Client: The target is acylphosphatase from Aquincola: MMMNLAAPVRPTPVLDDPPEHWCARVRGHLHGTGYCDACVQTARRIGLAGWARNRKDGSVEVALHGSVAQLLEMRRWLADGPALAEVRSIEWRQVSCTASTSSRFERRLMV

The starting nanobody, numbered sequentially, is: QVQLQESGGGLEQPGGSLRLSCATSGVTDDIELIGWYRQAPGKQRELVATFFSDGSTIYADFVEGRFTISRDNAKNTVYLQMNGLRPEDTAVYYCHAALRSRRSGLYLIYWGQGTQVTVSS

The predicted pose of the binder on its target:
């Protein structure tokens, strides 16, 4: 008896989506709201590598490494943040795919 | 069926210009991003430029202000205007899109077949 292994019929996205490294600078009312810690928790839940940290100017800096799907999910979260945060703007930029990152997502010390 | 069709590649001189187009069809879900990657012989595919649904953009550092990504009002075609072309820009350029399923919220990733850009040395 032969198992039917025919692939399911559904949209055929490209299977080999190379990982990317996106950086963001988040500005607004963020310090004291738990934004940076919530950012770390969310990135870990999504499965991203990278880091987040507070900046002395009150912004939060985030480096994200993962698939485009993971990055897009995180991008949606960053615009809102936790309930007390008020995100005014996010500046995005791409970092080369060759940028080295740990396989984990970490909170870094404020700079 | 979702399809991405690139066009506009070709042979150009250093310092010249090309405009790449990516026509989309069969799209029933929301396009969250659409953009361009490139792959030169012997190199890994690398991001060139991305246009997000909210109108924001990302460019790779090597673009150095020479390329501009844009979308027409119909949102069915995305362009890459390439100015100041250099021999190192020689590559196959691929259109790339991420759609968000309205039903599941999952992202579906699509690639075009590519268009060759050659800048003579």
């Amino acid at each position: 008896m032969m198992m039917n292994l025919a692939a399911p019929v559904r949209p055929t996205p490209v299977l080999d989506d190379p990982p990317e490294h996106w950086c963001a600078r988040v500005r607004g009312h963020l310090h004291g709201t738990g934004y940076c810690d919530a950012c770390v928790q969310t990135a870990r839940r999504i499965g991203l590598a990278g880091w987040a940290r507070n900046r002395k100017d009150g912004s939060v800096e985030v480096a994200l490494h993962g698939s485009v799907a993971q990055l897009l999910e995180m991008r949606r979260w960053l615009a809102d943040g936790p309930a007390l945060a008020e995100v005014r703007s996010i500046e995005w930029r791409q970092v080369s795919c060759t940028a080295s990152t740990s396989s984990r997502f970490e909170r870094r010390l404020m700079v | 069926q979702v399809q991405l069709q690139e066009s506009g590649g070709g042979l150009e001189q250093p310092g010249g210009s090309l405009r790449l187009s990516c026509a989309t069809s069969g799209v029933t879900d929301d396009i969250e991003l659409i953009g361009w990657y490139r792959q030169a012989p012997g190199k890994q595919r690398e991001l060139v430029a991305t246009f997000f649904s909210d109108g924001s953009t990302i460019y790779a550092d090597f673009v150095e202000g020479r390329f501009t990504i844009s979308r027409d009002n119909a949102k069915n075609t995305v362009y890459l205007q390439m100015n100041g072309l250099r021999p190192e820009d020689t590559a196959v350029y691929y259109c790339h899109a991420a759609l968000r399923s309205r039903r599941s919220g999952l992202y579906l990733i699509y690639w075009g077949q590519g268009t060759q850009v050659t800048v003579s040395s």

Consultant: All structures here are modeled, so every effect on binding is a prediction rather than a measurement.

Client: What does p.Phe52Tyr + p.Leu108Ile do? In CDR2, Phe52 rests against target Trp22, Leu72 and Arg75; in CDR3, Leu108 grazes target Pro13.

Consultant: The pair is predicted to diminish binding. Tyr52 keeps those partners, but Ile108 has none, and binder Leu33 and Ile58 lose target Trp22. The added hydroxyl may disturb packing there, though neither change is isolated.

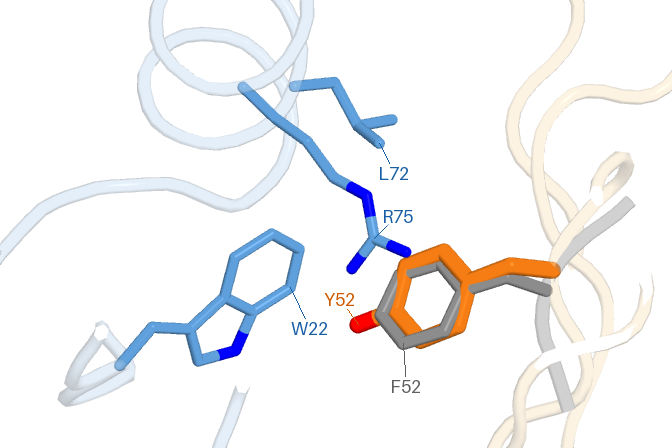
Position 52 in p.Phe52Tyr, with the old side chain gray, the new one orange, and target Trp22, Leu72 and Arg75 blue. These views use one predicted model apiece and draw its polar contacts as dashes; the discussion ignores those that don't recur across predictions.

Client: And p.Leu33Val + p.Arg100Trp + p.Tyr110Ile? Leu33 in CDR1 touches target Trp22, Val68 and Leu72. In CDR3, Arg100 meets the like-charged target Arg76, and Tyr110 lies against target Pro11 and Pro13.

Consultant: This mutant underperforms in silico. The binder shifts, Val33 keeps only Leu72, Trp100 skims Arg76, and Ile110 leaves the prolines. Lost hydrophobic packing probably outweighs any relief from repulsion.

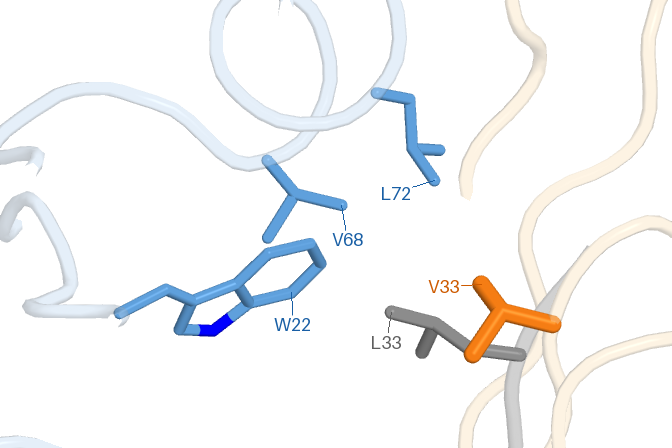
The p.Leu33Val change beside target Trp22, Val68 and Leu72.

Client: What about p.Leu33Ala + p.Arg100Gly, at that same hydrophobic contact and charge pairing?

Consultant: Predicted binding diminishes. Ala33 reaches only Leu72, Gly100 has no stable partner, and the repositioned CDR3 loses contacts with target Val68 and Ala69. Shorter side chains may leave the target's helix poorly covered.

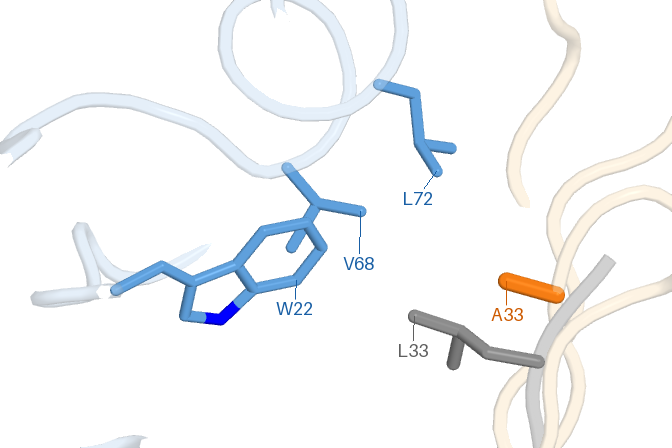
The p.Leu33Ala change beside target Trp22, Val68 and Leu72.

Client: How does p.Ile58Met fare? This CDR2 isoleucine sits on the target's strands, against Trp22, Trp92, Arg93 and Gln94.

Consultant: It is predicted to boost binding and becomes the baseline. Met58 touches the same residues, while framework Trp111 gains a hydrogen bond to target Asp17. A flexible, unbranched chain may settle better against the tryptophans.

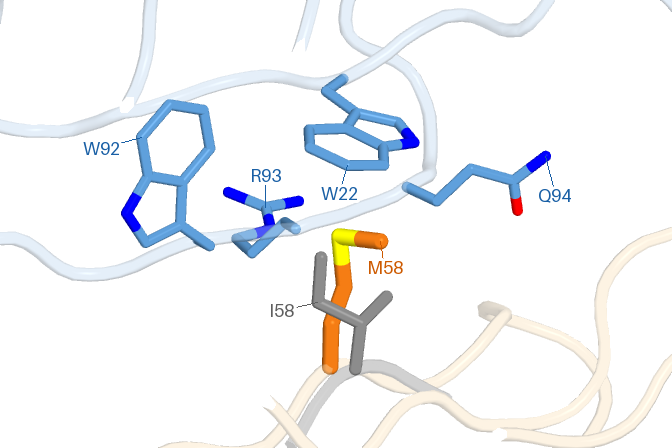
The p.Ile58Met change with target Trp22, Trp92, Arg93 and Gln94.

Client: Take p.Met58Phe + p.Tyr107Arg + p.Ile109Leu. Met58 covers that strand patch. In CDR3, Tyr107 contacts target Ala69 and Leu72, and Ile109 brushes target Val14, Asp17 and Val68.

Consultant: The combination underperforms in silico. The binder moves, with positions 58 and 107 keeping their partners and Leu109 skimming the target's N-terminal stretch. Arg107 brings positive charge near target Arg76, a plausible cost among the three changes.

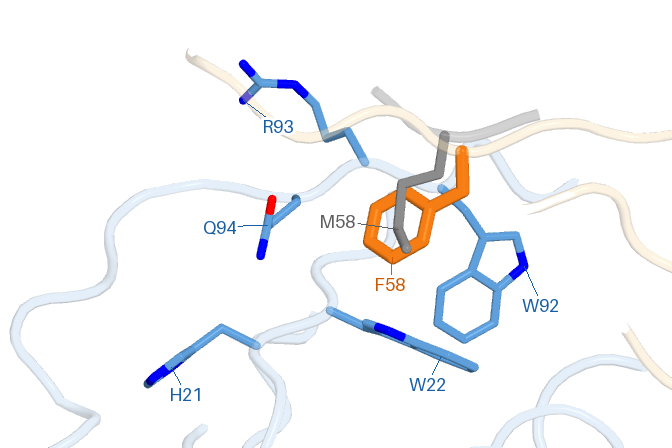
The p.Met58Phe change with target Trp22, Trp92, Arg93 and Gln94.

Client: And p.Phe52Glu + p.Met58Trp + p.Tyr110Ile? Phe52 now touches target Trp22 and Arg75, Met58 the strand patch, and Tyr110 nothing consistently.

Consultant: Predicted binding diminishes sharply, and no reliable binding arrangement emerges. Putting charge and extra bulk beside Trp22 could spoil the hydrophobic center, but there are no contacts to confirm that.

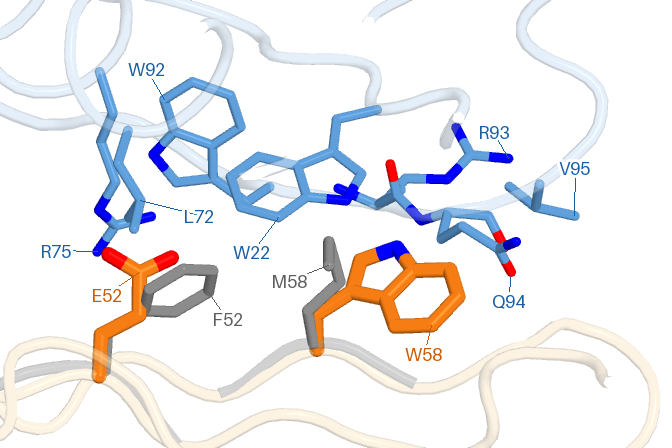
The p.Phe52Glu and p.Met58Trp changes overlaid on the baseline pose, near target Trp22, Arg75 and Trp92.

Client: What of p.Leu33Pro + p.Tyr59Asp? Leu33 contacts target Trp22 and Leu72, while Tyr59 in CDR2 grazes target Gln94.

Consultant: Predicted binding is about level, so the baseline stays. Pro33 keeps only Leu72, and Asp59 still grazes Gln94. As the binder shifts, its Glu32 forms a salt bridge with target Arg75, perhaps offsetting lost packing.

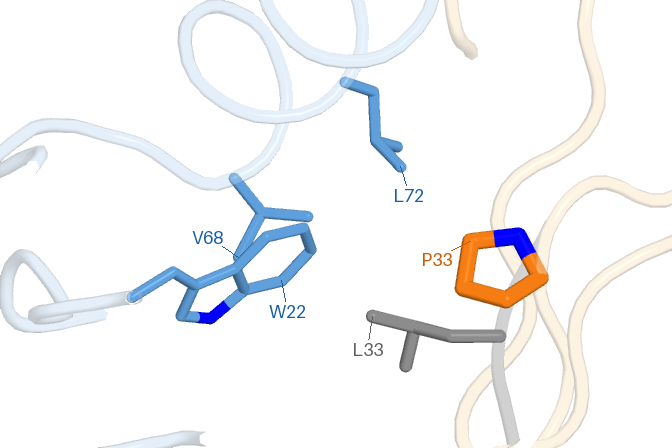
The p.Leu33Pro change beside target Trp22, Val68 and Leu72.

Client: What happens with p.Leu108Tyr? Leu108 has no stable target contact in the baseline.

Consultant: It performs comparably in silico and is not kept. Tyr108 just reaches target Val14, the pose moves, and binder Trp111 loses its hydrogen bond. The ring seems to find little to grip.

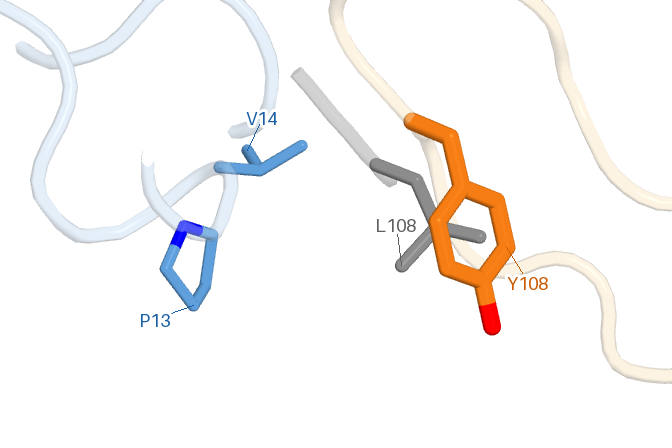
The p.Leu108Tyr change near target Pro13 and Val14.

Client: And p.Leu108Tyr + p.Ile109Ser, where Leu108 lacks a partner and Ile109 brushes target Val14, Asp17 and Val68?

Consultant: This mutant outperforms in silico and becomes the baseline. Ser109 hydrogen-bonds to Asp17, and Tyr108 meets target Pro13. In the shifted pose, binder Tyr110 lies on target Pro11, and binder Tyr59 makes a backbone hydrogen bond with target Gln94. Since Tyr108 alone is neutral, serine appears to matter, at least alongside it, perhaps by letting the loop settle.

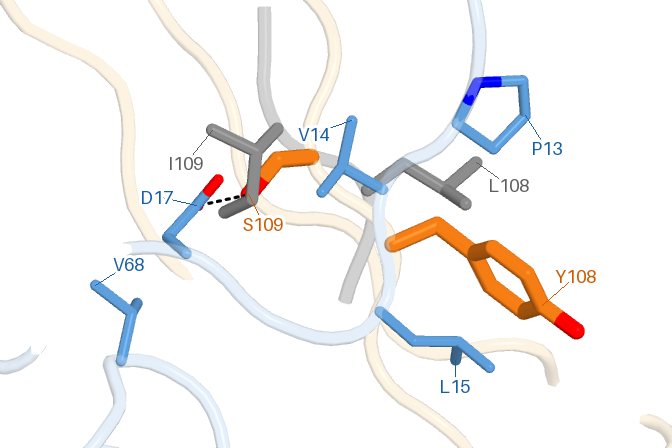
The p.Leu108Tyr and p.Ile109Ser changes near target Pro13, Val14, Asp17 and Val68.

Client: How about p.Leu33Tyr, replacing the leucine against target Trp22 and Leu72?

Consultant: It is predicted to diminish binding. Tyr33 contacts target Val68 and Leu72 but loses Trp22, suggesting that a ring fits this spot poorly.

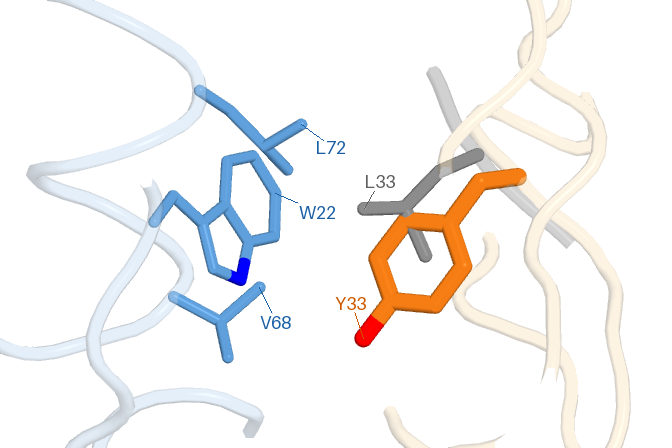
The p.Leu33Tyr change beside target Trp22, Val68 and Leu72.

Client: Consider p.Ile34Thr + p.Ser56Asp + p.Leu99Gly. Ser56 in CDR2 hydrogen-bonds to target Arg75; Ile34 in CDR1 and Leu99 in CDR3 have no lasting target contacts.

Consultant: Together they boost predicted binding, and all three enter the baseline. Asp56 forms a salt bridge with Arg75, Gly99 skims target Leu72, and Thr34 remains out of contact. Binder Glu32 pairs with target Arg76, although Ser109 loses its hydrogen bond. Better charge matching is a likely reason, but no single change can take the credit.

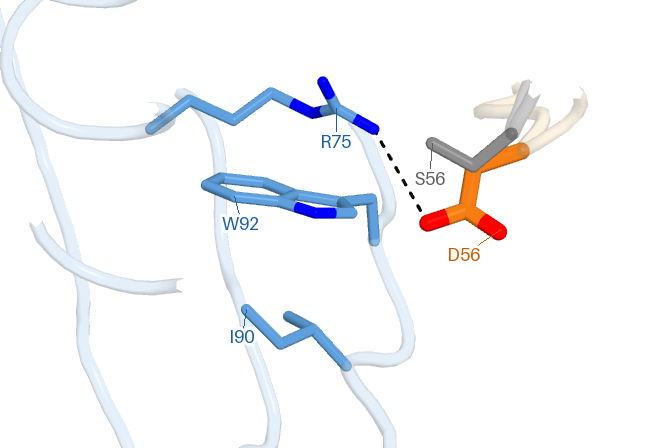
The p.Ser56Asp change with target Arg75, Ile90 and Trp92.

Client: What does p.Ser109Lys do? Ser109 now lightly touches target Pro11, Thr12 and Asp17.

Consultant: It underperforms in silico, even though Lys109 makes a salt bridge with Asp17. The contacts don't explain this; accommodating a long, charged chain may cost more than the pairing returns.

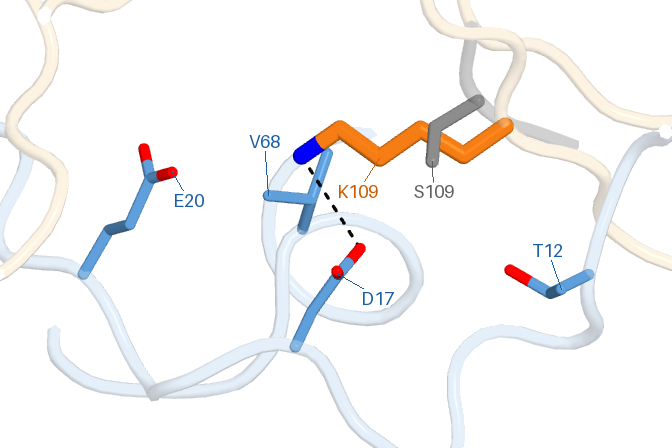
The p.Ser109Lys change with target Thr12, Asp17, Glu20 and Val68.

Client: And p.Leu33Phe, at the contact with target Trp22 and Leu72?

Consultant: Predicted binding diminishes greatly. Like tyrosine, Phe33 trades Trp22 for target Val68 and keeps Leu72. Aromatic bulk again seems ill-suited, though the contacts don't show why this penalty is larger.

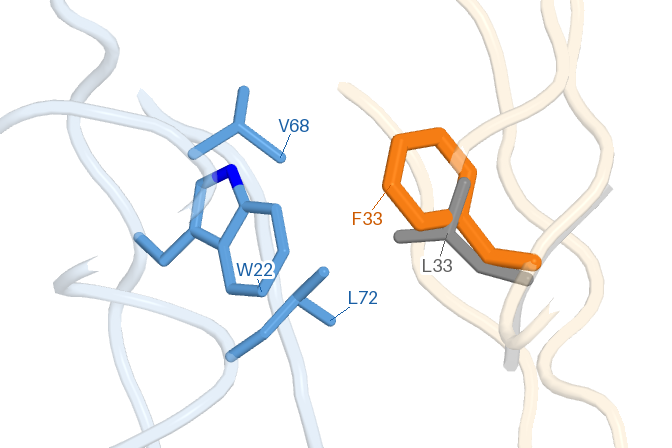
The p.Leu33Phe change beside target Trp22, Val68 and Leu72.

Client: What about p.Tyr59Asp by itself? Tyr59 shares a backbone hydrogen bond with target Gln94.

Consultant: Predicted binding is essentially unchanged, and the baseline stands. Asp59 keeps the bond, presumably because it needs no particular side chain.

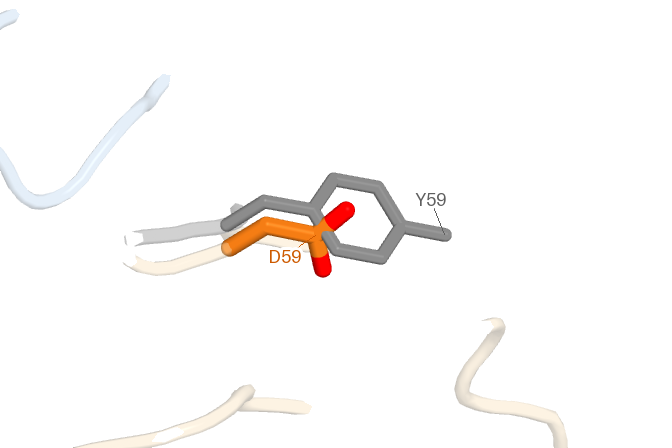
A close-up of p.Tyr59Asp, with no target residue near enough to draw.

Client: And p.Thr57Ile, where the CDR2 threonine grazes target Trp92?

Consultant: The mutant ties with the baseline in silico and is not adopted. Ile57 makes the same faint contact, so its extra hydrophobic surface probably goes unused.

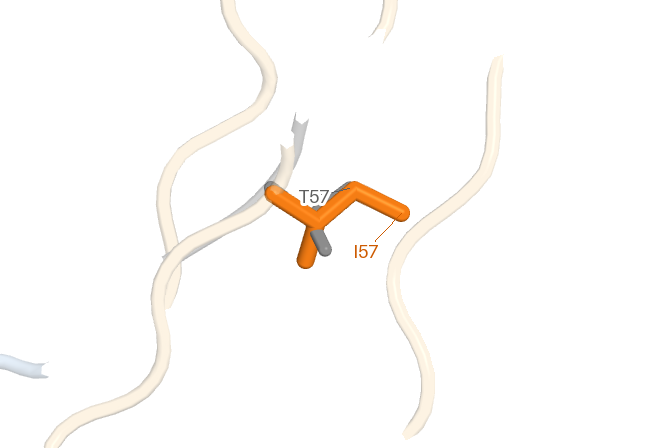
A close-up of p.Thr57Ile, with no target residue near enough to draw.

Client: How does p.Phe52Asn + p.Met58Val + p.Ser109Asn fare? Phe52 touches target Trp22 and Arg75, Met58 covers the strand patch, and Ser109 brushes target Pro11, Thr12 and Asp17.

Consultant: It underperforms badly in silico, with no dependable pose. Shrinking two side chains around Trp22 may remove essential packing, though the three effects cannot be separated.

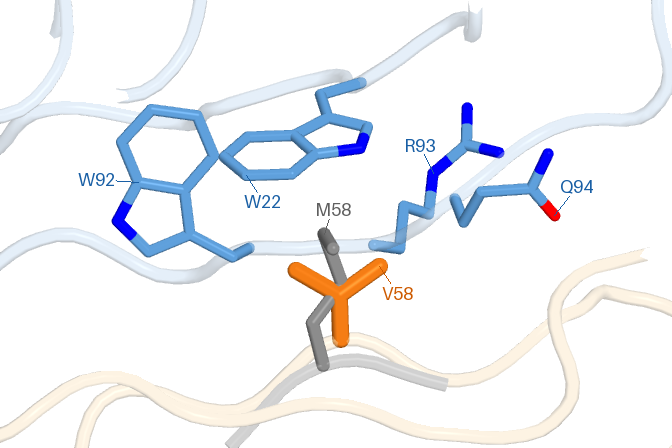
The p.Met58Val change overlaid on the baseline pose, with target Trp22, Trp92, Arg93 and Gln94.

Client: Which design comes out best?

Consultant: The one carrying p.Ile34Thr + p.Ser56Asp + p.Ile58Met + p.Leu99Gly + p.Leu108Tyr + p.Ile109Ser. It far outperforms the starting nanobody in silico, with a confidently modeled interface.

Its sequence is: QVQLQESGGGLEQPGGSLRLSCATSGVTDDIELTGWYRQAPGKQRELVATFFSDGDTMYADFVEGRFTISRDNAKNTVYLQMNGLRPEDTAVYYCHAAGRSRRSGLYYSYWGQGTQVTVSS

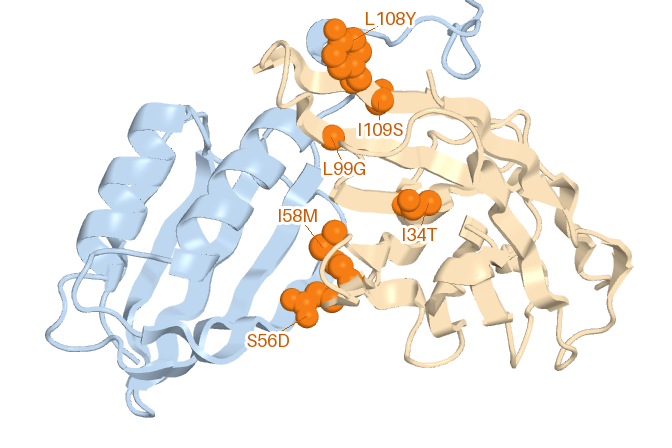
The final complex, with the target pale blue, the binder pale orange, and side chains that differ from the start as orange spheres.

Client: So what does this target want from a binder?

Consultant: The predictions favor hydrophobic packing around target Trp22, supplied by binder Leu33, Phe52 and a flexible Met58. They favor acidic side chains nearby, with binder Asp54 and Asp56 facing target Arg75, Glu32 facing target Arg76, and framework Asp61 facing target Arg93.

In CDR3, they favor a small residue at 109 among tyrosines: Tyr107 meets target Val14, Asp17, Val68 and Ala69, while Tyr108 and Tyr110 rest on target Pro11. Binder positions 57 and 59 look tolerant, with 59 contributing through its backbone.

Avoid aromatic rings at 33 and lysine at 109, each of which diminishes predicted binding alone. Polar replacements at 52, rings or valine at 58, and arginine at 107 are also suspect, though they appear only in combinations.